Side-chain swaps in a minibinder against a DUF218 protein

The target is a DUF218 domain-containing protein from Tetragenococcus koreensis.

Target sequence: MKEQAIIVLGYPVKSLEHLLQRRLQLAQKDAEKNQINCIIVSGKGREGINEAEYMANWLVANGYEGQIIKERDSWDTIENLRFCNEICIKNYISSVKIITSWFHLSRVNLLAEHLLNVPFSLLGAPGGSVELLKEEYEVIKTLQKEIEEDKL

Starting binder, 64 residues: GEAEMQASWQAVSEDIEAPPEPDFAGLMRSFRAVKKEFSGGDTTMITNVLDLVDNLGKIMRANQ

A model of the two together, with the target as the first chain:
């Protein structure tokens, strides 16, 4: 039975491919270690290459043999998690491990608490920059206010 | 000033690339050193980044 899946959150393929690949490398390693046979790859992207399609192709090319479910339509992290939640319901997935870049984990943790109907855990892939950390802090402040005002 | 502080942060950013996981203790030490070096100015931005990095480290530890 499909009890647990990995969700890999997408990232810009052309400009930040190295960070996206580190998310995928971590997902493949964790799936192999824990015998997870379902990976959901999530994101549409804004750079002309569909992030979910890129991620699925990367996983196949690098030897992942489990099921890959492509969530190809989300534009941002809120949509990533909402659409992945629907995929979990439809596919009887009872828990997820969400993989993203380590600097992104605080925002994903906050959003997943509100957007997922299944238990989740988080893994953070290496890489990033001070500028990406600064951007996360600013977005989290706005997001916390929106949650307090029930605008999510 | 703030521009010099941001330039000092760039050097710290290069250490973030280290696989397999960030050295959170090292990152915190580096950011605290930058904050101390520029303590005569407005350190709000680096204080906020320190708080976020601390929270990120807690999240990663709790999920391992």
């Amino acid at each position: 039975m499909k009890e647990q899946a990995i969700i890999v959150l997408g990232y810009p393929v052309k400009s930040l491919e190295h960070l996206l690949q580190r998310r995928l490398q971590l997902a493949q390693k964790d799936a192999e270690k824990n015998q997870i046979n379902c990976i959901i790859v999530s994101g549409k992207g804004r750079e002309g290459i569909n992030e979910a399609e890129y991620m699925a192709n990367w996983l196949v090319a690098n030897g992942y043999e489990g099921q890959i479910i492509k969530e190809r339509d989300s534009w941002d992290t809120i949509e990533n998690l909402r659409f992945c939640n629907e995929i979990c319901i439809k596919n009887y997935i009872s828990s997820v491990k969400i993989i993203t870049s380590w600097f992104h984990l605080s925002r994903v943790n906050l959003l997943a608490e509100h957007l997922l109907n299944v238990p989740f855990s988080l893994l953070g892939a290496p890489g990033g920059s001070v500028e990406l950390l600064k951007e996360e802090y600013e977005v989290i402040k706005t997001l916390q206010k929106e949650i307090e005002e029930d605008k999510l | 000033g703030e521009a010099e502080m941001q330039a000092s942060w760039q050097a710290v950013s290069e250490d973030i690339e280290a696989p397999p996981e960030p050295d959170f203790a090292g990152l915190m030490r580096s950011f605290r050193a930058v904050k101390k070096e520029f303590s005569g100015g407005d350190t709000t931005m680096i204080t906020n980044v320190l708080d976020l990095v601390d929270n990120l480290g807690k999240i990663m530890r709790a999920n391992q």

The site includes the target's helical residues W102, F103, L105 and S106, a strand and loop from S121 to S129, and a helix bearing V130, L133 and Y137. All structures and outcomes here are computed, and none has been confirmed by experiment. Every swap changes a binder residue in the best design so far.

1. If E17->D and M45->F are the only changes, does binding stay the same? Yes, it is predicted to stay about level. In helix 1, the shorter D17 keeps the salt bridge to target R22. In helix 3, F45 loses methionine's contact with target K134, and binder S13 loses its packing against target S129 and its hydrogen bond to target V130. Neither swap is kept.

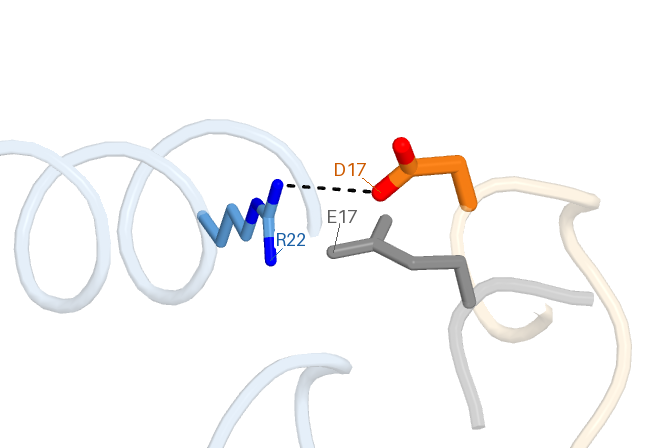
E17->D near target R22, with the old binder laid onto the new pose, the old side chain gray, the new one orange and the target blue. The close-ups each come from a single predicted structure, whose polar contacts are dashed; some don't hold up in repeat predictions, and the text doesn't count them.

2. Do M45->I and I59->N leave binding better or worse? Worse, the prediction says. These helix 3 positions originally rest against target K134 and against L105 and S106, respectively. The variant cannot be placed reliably, so its contacts offer no explanation.

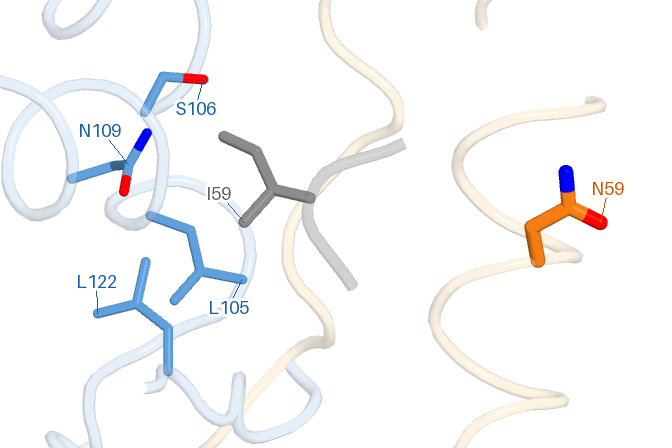
I59->N laid onto the earlier design's pose, near target L105, S106 and N109.

3. Is P19->A an improvement or a regression? A large predicted improvement, and it is carried forward. Proline and alanine alike only graze target P126 from the binder's loop, so these contacts do not explain the gain. Removing proline's ring may let the backbone settle more comfortably.

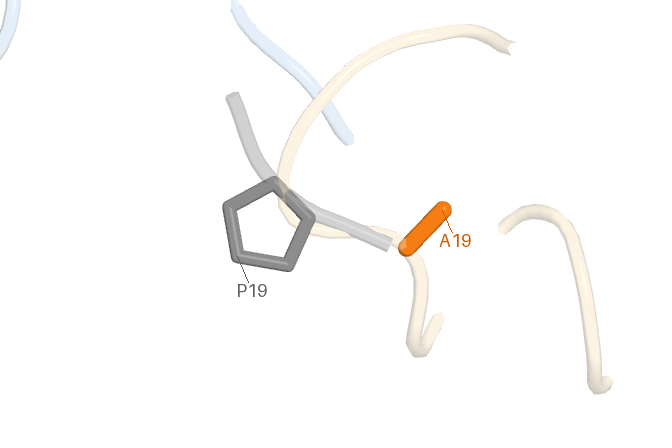
P19->A, with the old binder laid onto the new pose and no target residue near enough to draw.

4. Are I16->L and E17->K worth making? Probably not; binding is predicted to fall sharply. In helix 1, L16 keeps target W102 but loses G128 and S129. K17 gives up glutamate's salt bridge to target R22 and its hydrogen bonds to H18, R22 and G128. A positive charge near arginine may be unwelcome, though either swap could be responsible.

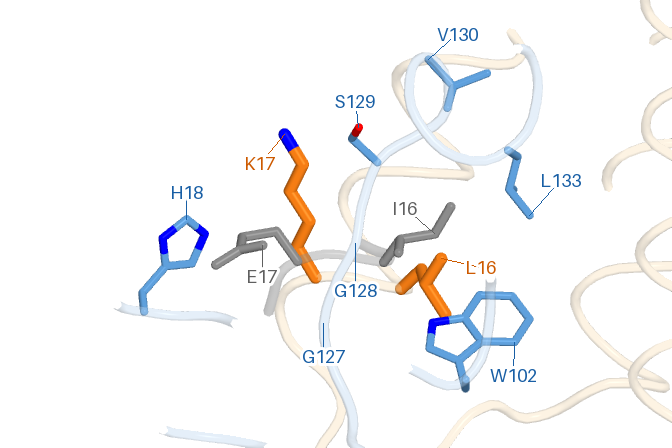
I16->L and E17->K near target H18, W102, G128 and S129.

5. With F31->L and I59->K, does binding stay the same? No, it is predicted to drop steeply. F31 in helix 2 covers target V130 and L133, whereas leucine only brushes V130. K59 loses isoleucine's packing against target L105 and S106 and scarcely meets N109. Binder N55 and N63 lose hydrogen bonds too. Poorer coverage of both nonpolar patches is a plausible cause.

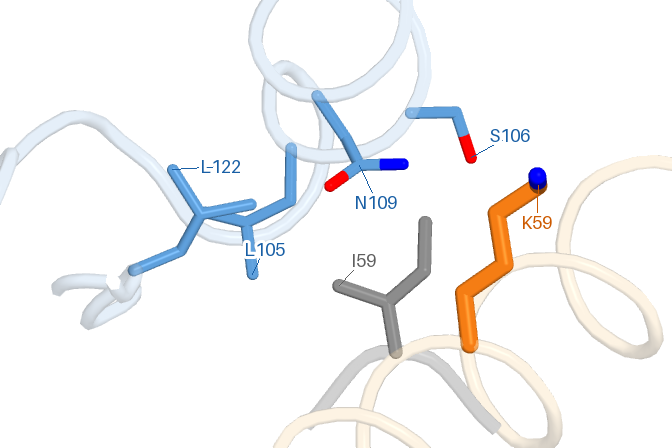
I59->K near target L105, S106 and N109.

6. Does L56->F leave the binder holding the target better or worse than the best design so far? Much worse, as modelled. From helix 3, leucine nestles among target W102, F103, L105 and S106. Phenylalanine keeps these and adds target L133, but binder V53 loses its own contact there. The ring may be too bulky, disturbing the neighbouring fit.

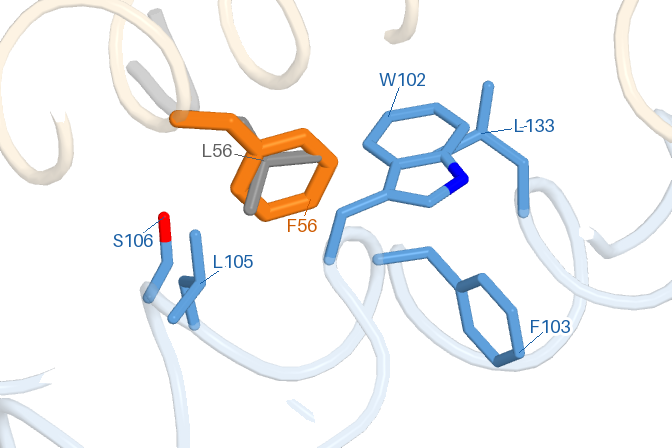
L56->F among target W102, F103, L105, S106 and L133.

7. Is W9->L with F24->P an improvement or a regression? A predicted improvement, and both join A19 in the best design so far. In helix 1, L9 retains little of tryptophan's contact with target V130. P24 meets target W102 as phenylalanine does, and binder P22 gains target P126. Proline may steady the start of helix 2, but neither swap can take the credit alone.

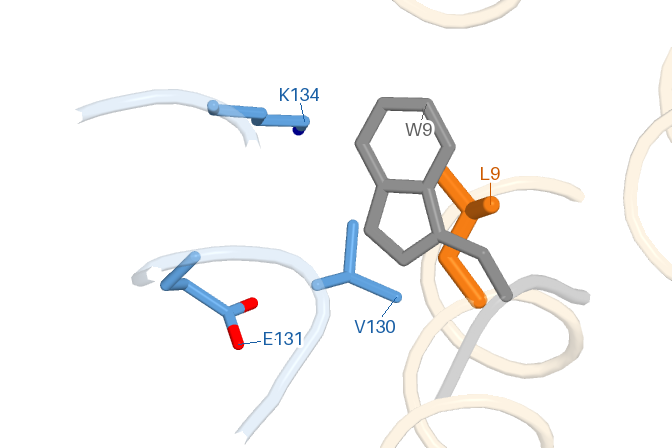
W9->L near target V130, E131 and K134.

8. Would P22->L and N48->F pay off? Probably not; a large loss of binding is expected. L22 in the loop keeps target W102 and P126. F48 in helix 3 lies against target Y137 and I140 but cannot make asparagine's hydrogen bond to Y137. The binder shifts, and its E17 loses the salt bridge. A looser loop or the added bulk could be responsible.

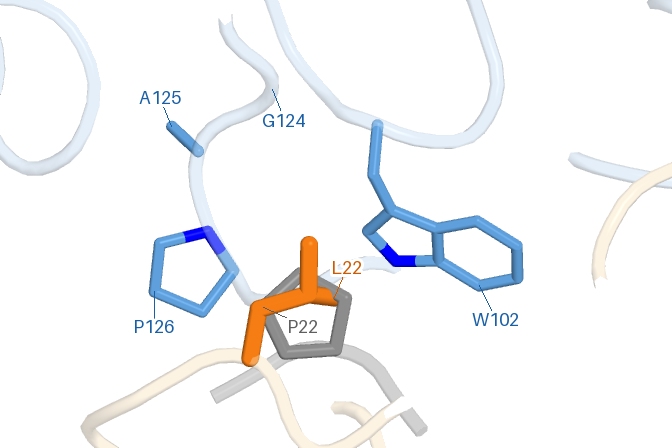
P22->L near target W102 and P126.

9. If L9->I is the only difference, does binding stay the same? Yes, roughly, by prediction, so L9 stays. Isoleucine sits against target V130, which leucine hardly reaches, suggesting that this helix 1 contact adds little.

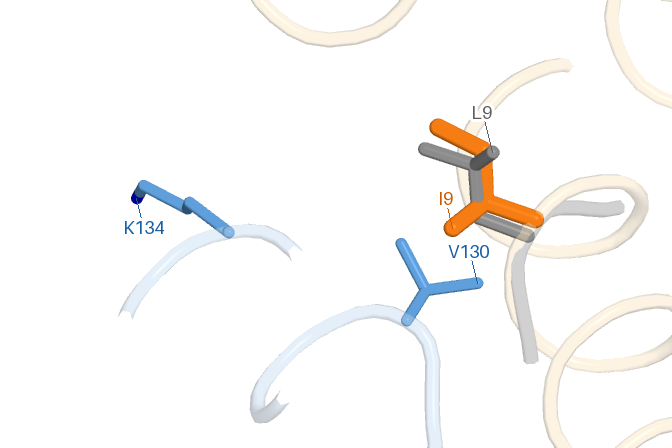
L9->I near target V130 and K134.

10. Does L56->I leave binding better or worse? Neither; predicted binding is about equal, and L56 stays. Isoleucine loses target S106 but keeps W102, F103 and L105. A nonpolar side chain of leucine's size seems sufficient for this patch.

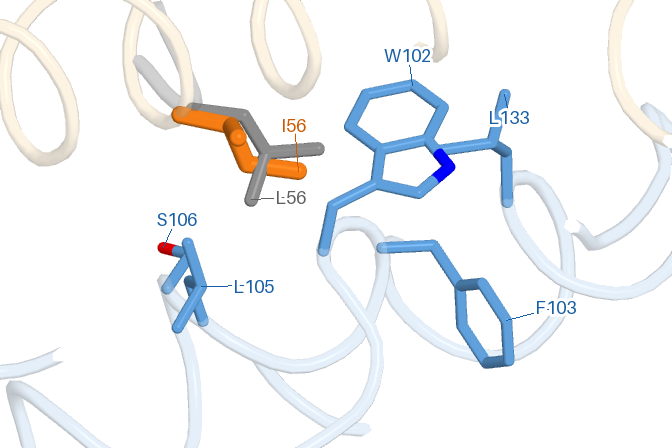
L56->I among target W102, F103, L105 and S106.

11. Is I59->N alone an improvement or a regression? Neither; it is modelled on par, and I59 stays. Asparagine trades packing against target L105 and S106 for hydrogen bonds to S106 and N109, which may compensate. This points to M45->I, or the pairing, as the trouble in trial 2, although the surrounding design has since changed.

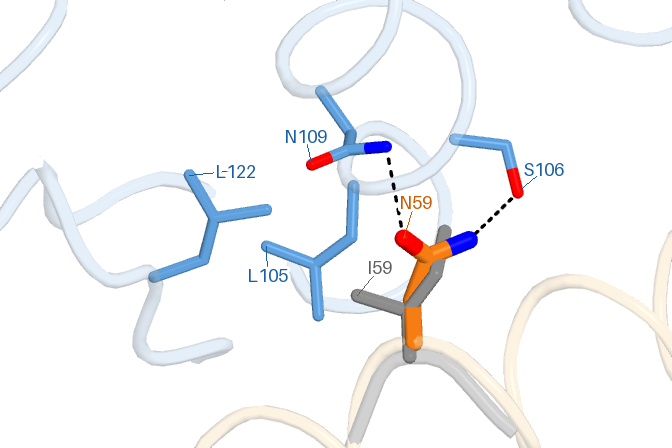
I59->N near target L105, S106 and N109.

12. Are L9->F and N63->L worthwhile? Probably not; binding is predicted to fall. F9 gains packing against target V130, while L63, at the end of helix 3, loses contact with target L122. Leucine's side chain cannot replace asparagine's hydrogen bond to that strand's backbone, a plausible cause that this pair does not isolate.

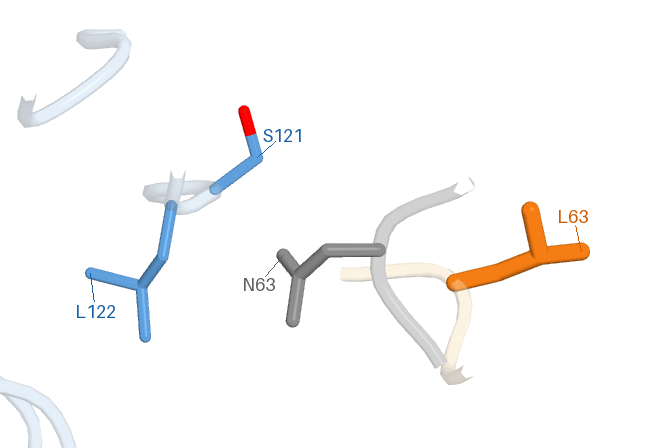
N63->L near target S121 and L122.

13. With only E21->V changed, does binding stay the same? Yes, little change is expected, and E21 stays. Either side chain just skims target P126, so charge at this loop position appears to matter little.

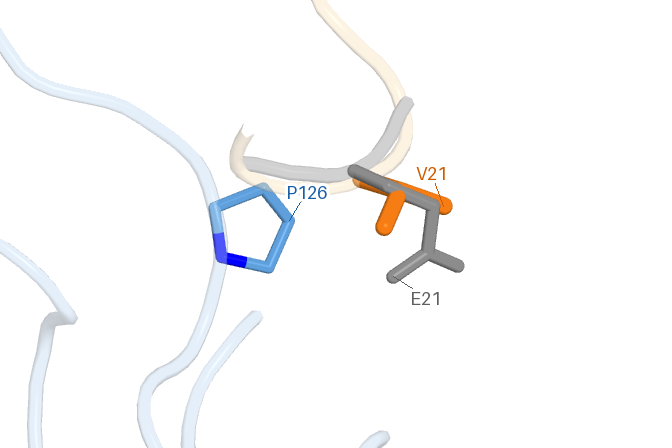
E21->V near target P126.

14. With S13->L and M45->W, does the binder grip the target better or worse than the best design so far? Far worse, by prediction. In helix 1, L13 lies against target V130 but loses serine's hydrogen bond to its backbone and the contact with S129. W45 keeps target K134 and also reaches V130. Binder V12 loses that same valine, and binder E17 loses its salt bridge. The larger side chains may together crowd this spot.

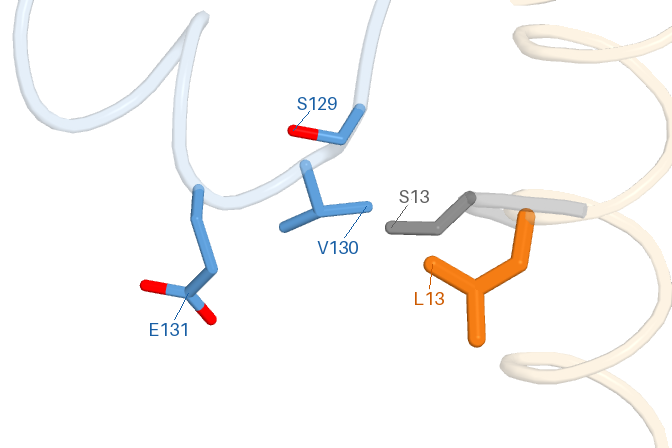
S13->L near target S129, V130 and E131.

15. Is E17->S an improvement or a regression? Neither; computed binding is on par, and E17 stays. Serine keeps a backbone hydrogen bond to target R22 but loses the salt bridge and the hydrogen bonds to target H18 and G128. Those interactions therefore look dispensable.

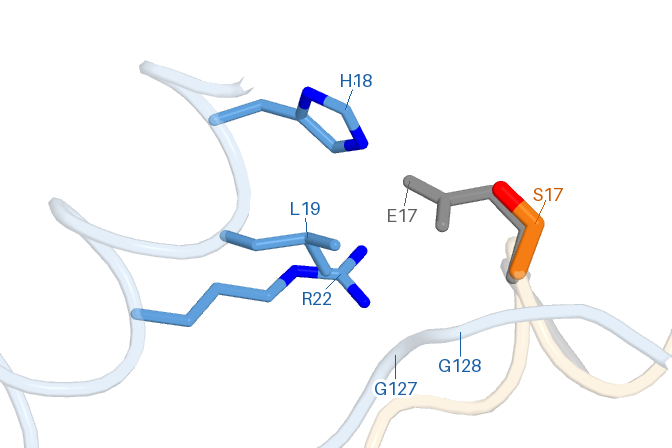
E17->S near target H18, R22 and G128.

16. Is V49->A with L56->R worth it? Probably not; predicted binding falls a long way. In helix 3, V49 touches target L133 and K134, and L56 fills the patch around target W102. The variant has no dependable placement, so its contacts are unknown. Alanine may leave a gap, and arginine may force a charge into nonpolar surroundings.

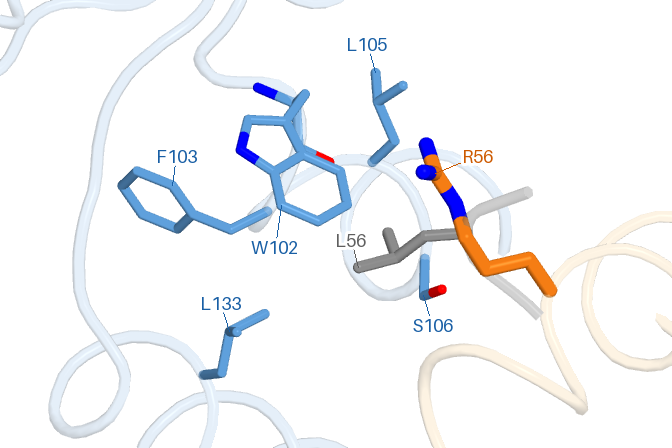
L56->R laid onto the earlier design's pose, near target W102, F103 and L105.

The best design overall comes from trial 7 and carries W9->L, P19->A and F24->P. It is predicted to bind far better than the start.

Final sequence: GEAEMQASLQAVSEDIEAAPEPDPAGLMRSFRAVKKEFSGGDTTMITNVLDLVDNLGKIMRANQ

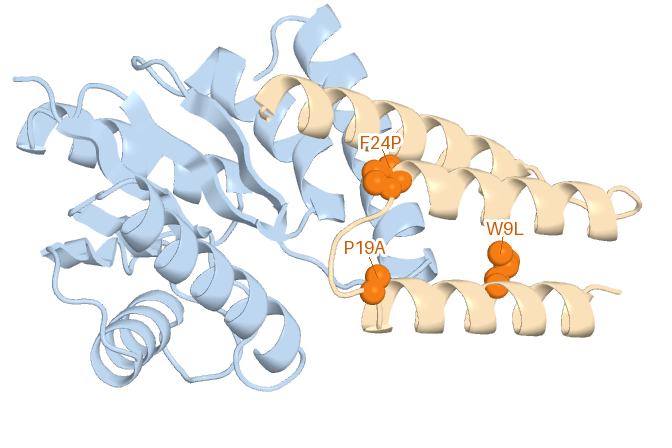
The whole final complex, with the target pale blue, the binder pale orange and the side chains that differ from the start as orange spheres.

The predictions favor a closely fitted nonpolar core. Binder P22, P24, L27, L56 and M60 gather around target W102, while binder F31, V49, L52 and V53 cover target L133. Position 56 suits leucine or isoleucine, with phenylalanine best avoided. In the binder's loop, alanine is strongly preferred to proline at 19, and L9 and P24 are favored as a pair.

Around that core, the predictions favor keeping the binder's small hydrogen-bonding residues S13, N48 and N63, although each is replaced only alongside another swap. The same caution applies to keeping I16, P22, F31 and V49, and to avoiding positive charge at 17, 56 and 59. There is more freedom elsewhere in the binder: 9 accepts isoleucine, 17 serine, 21 valine and 59 asparagine, each with little predicted change in binding.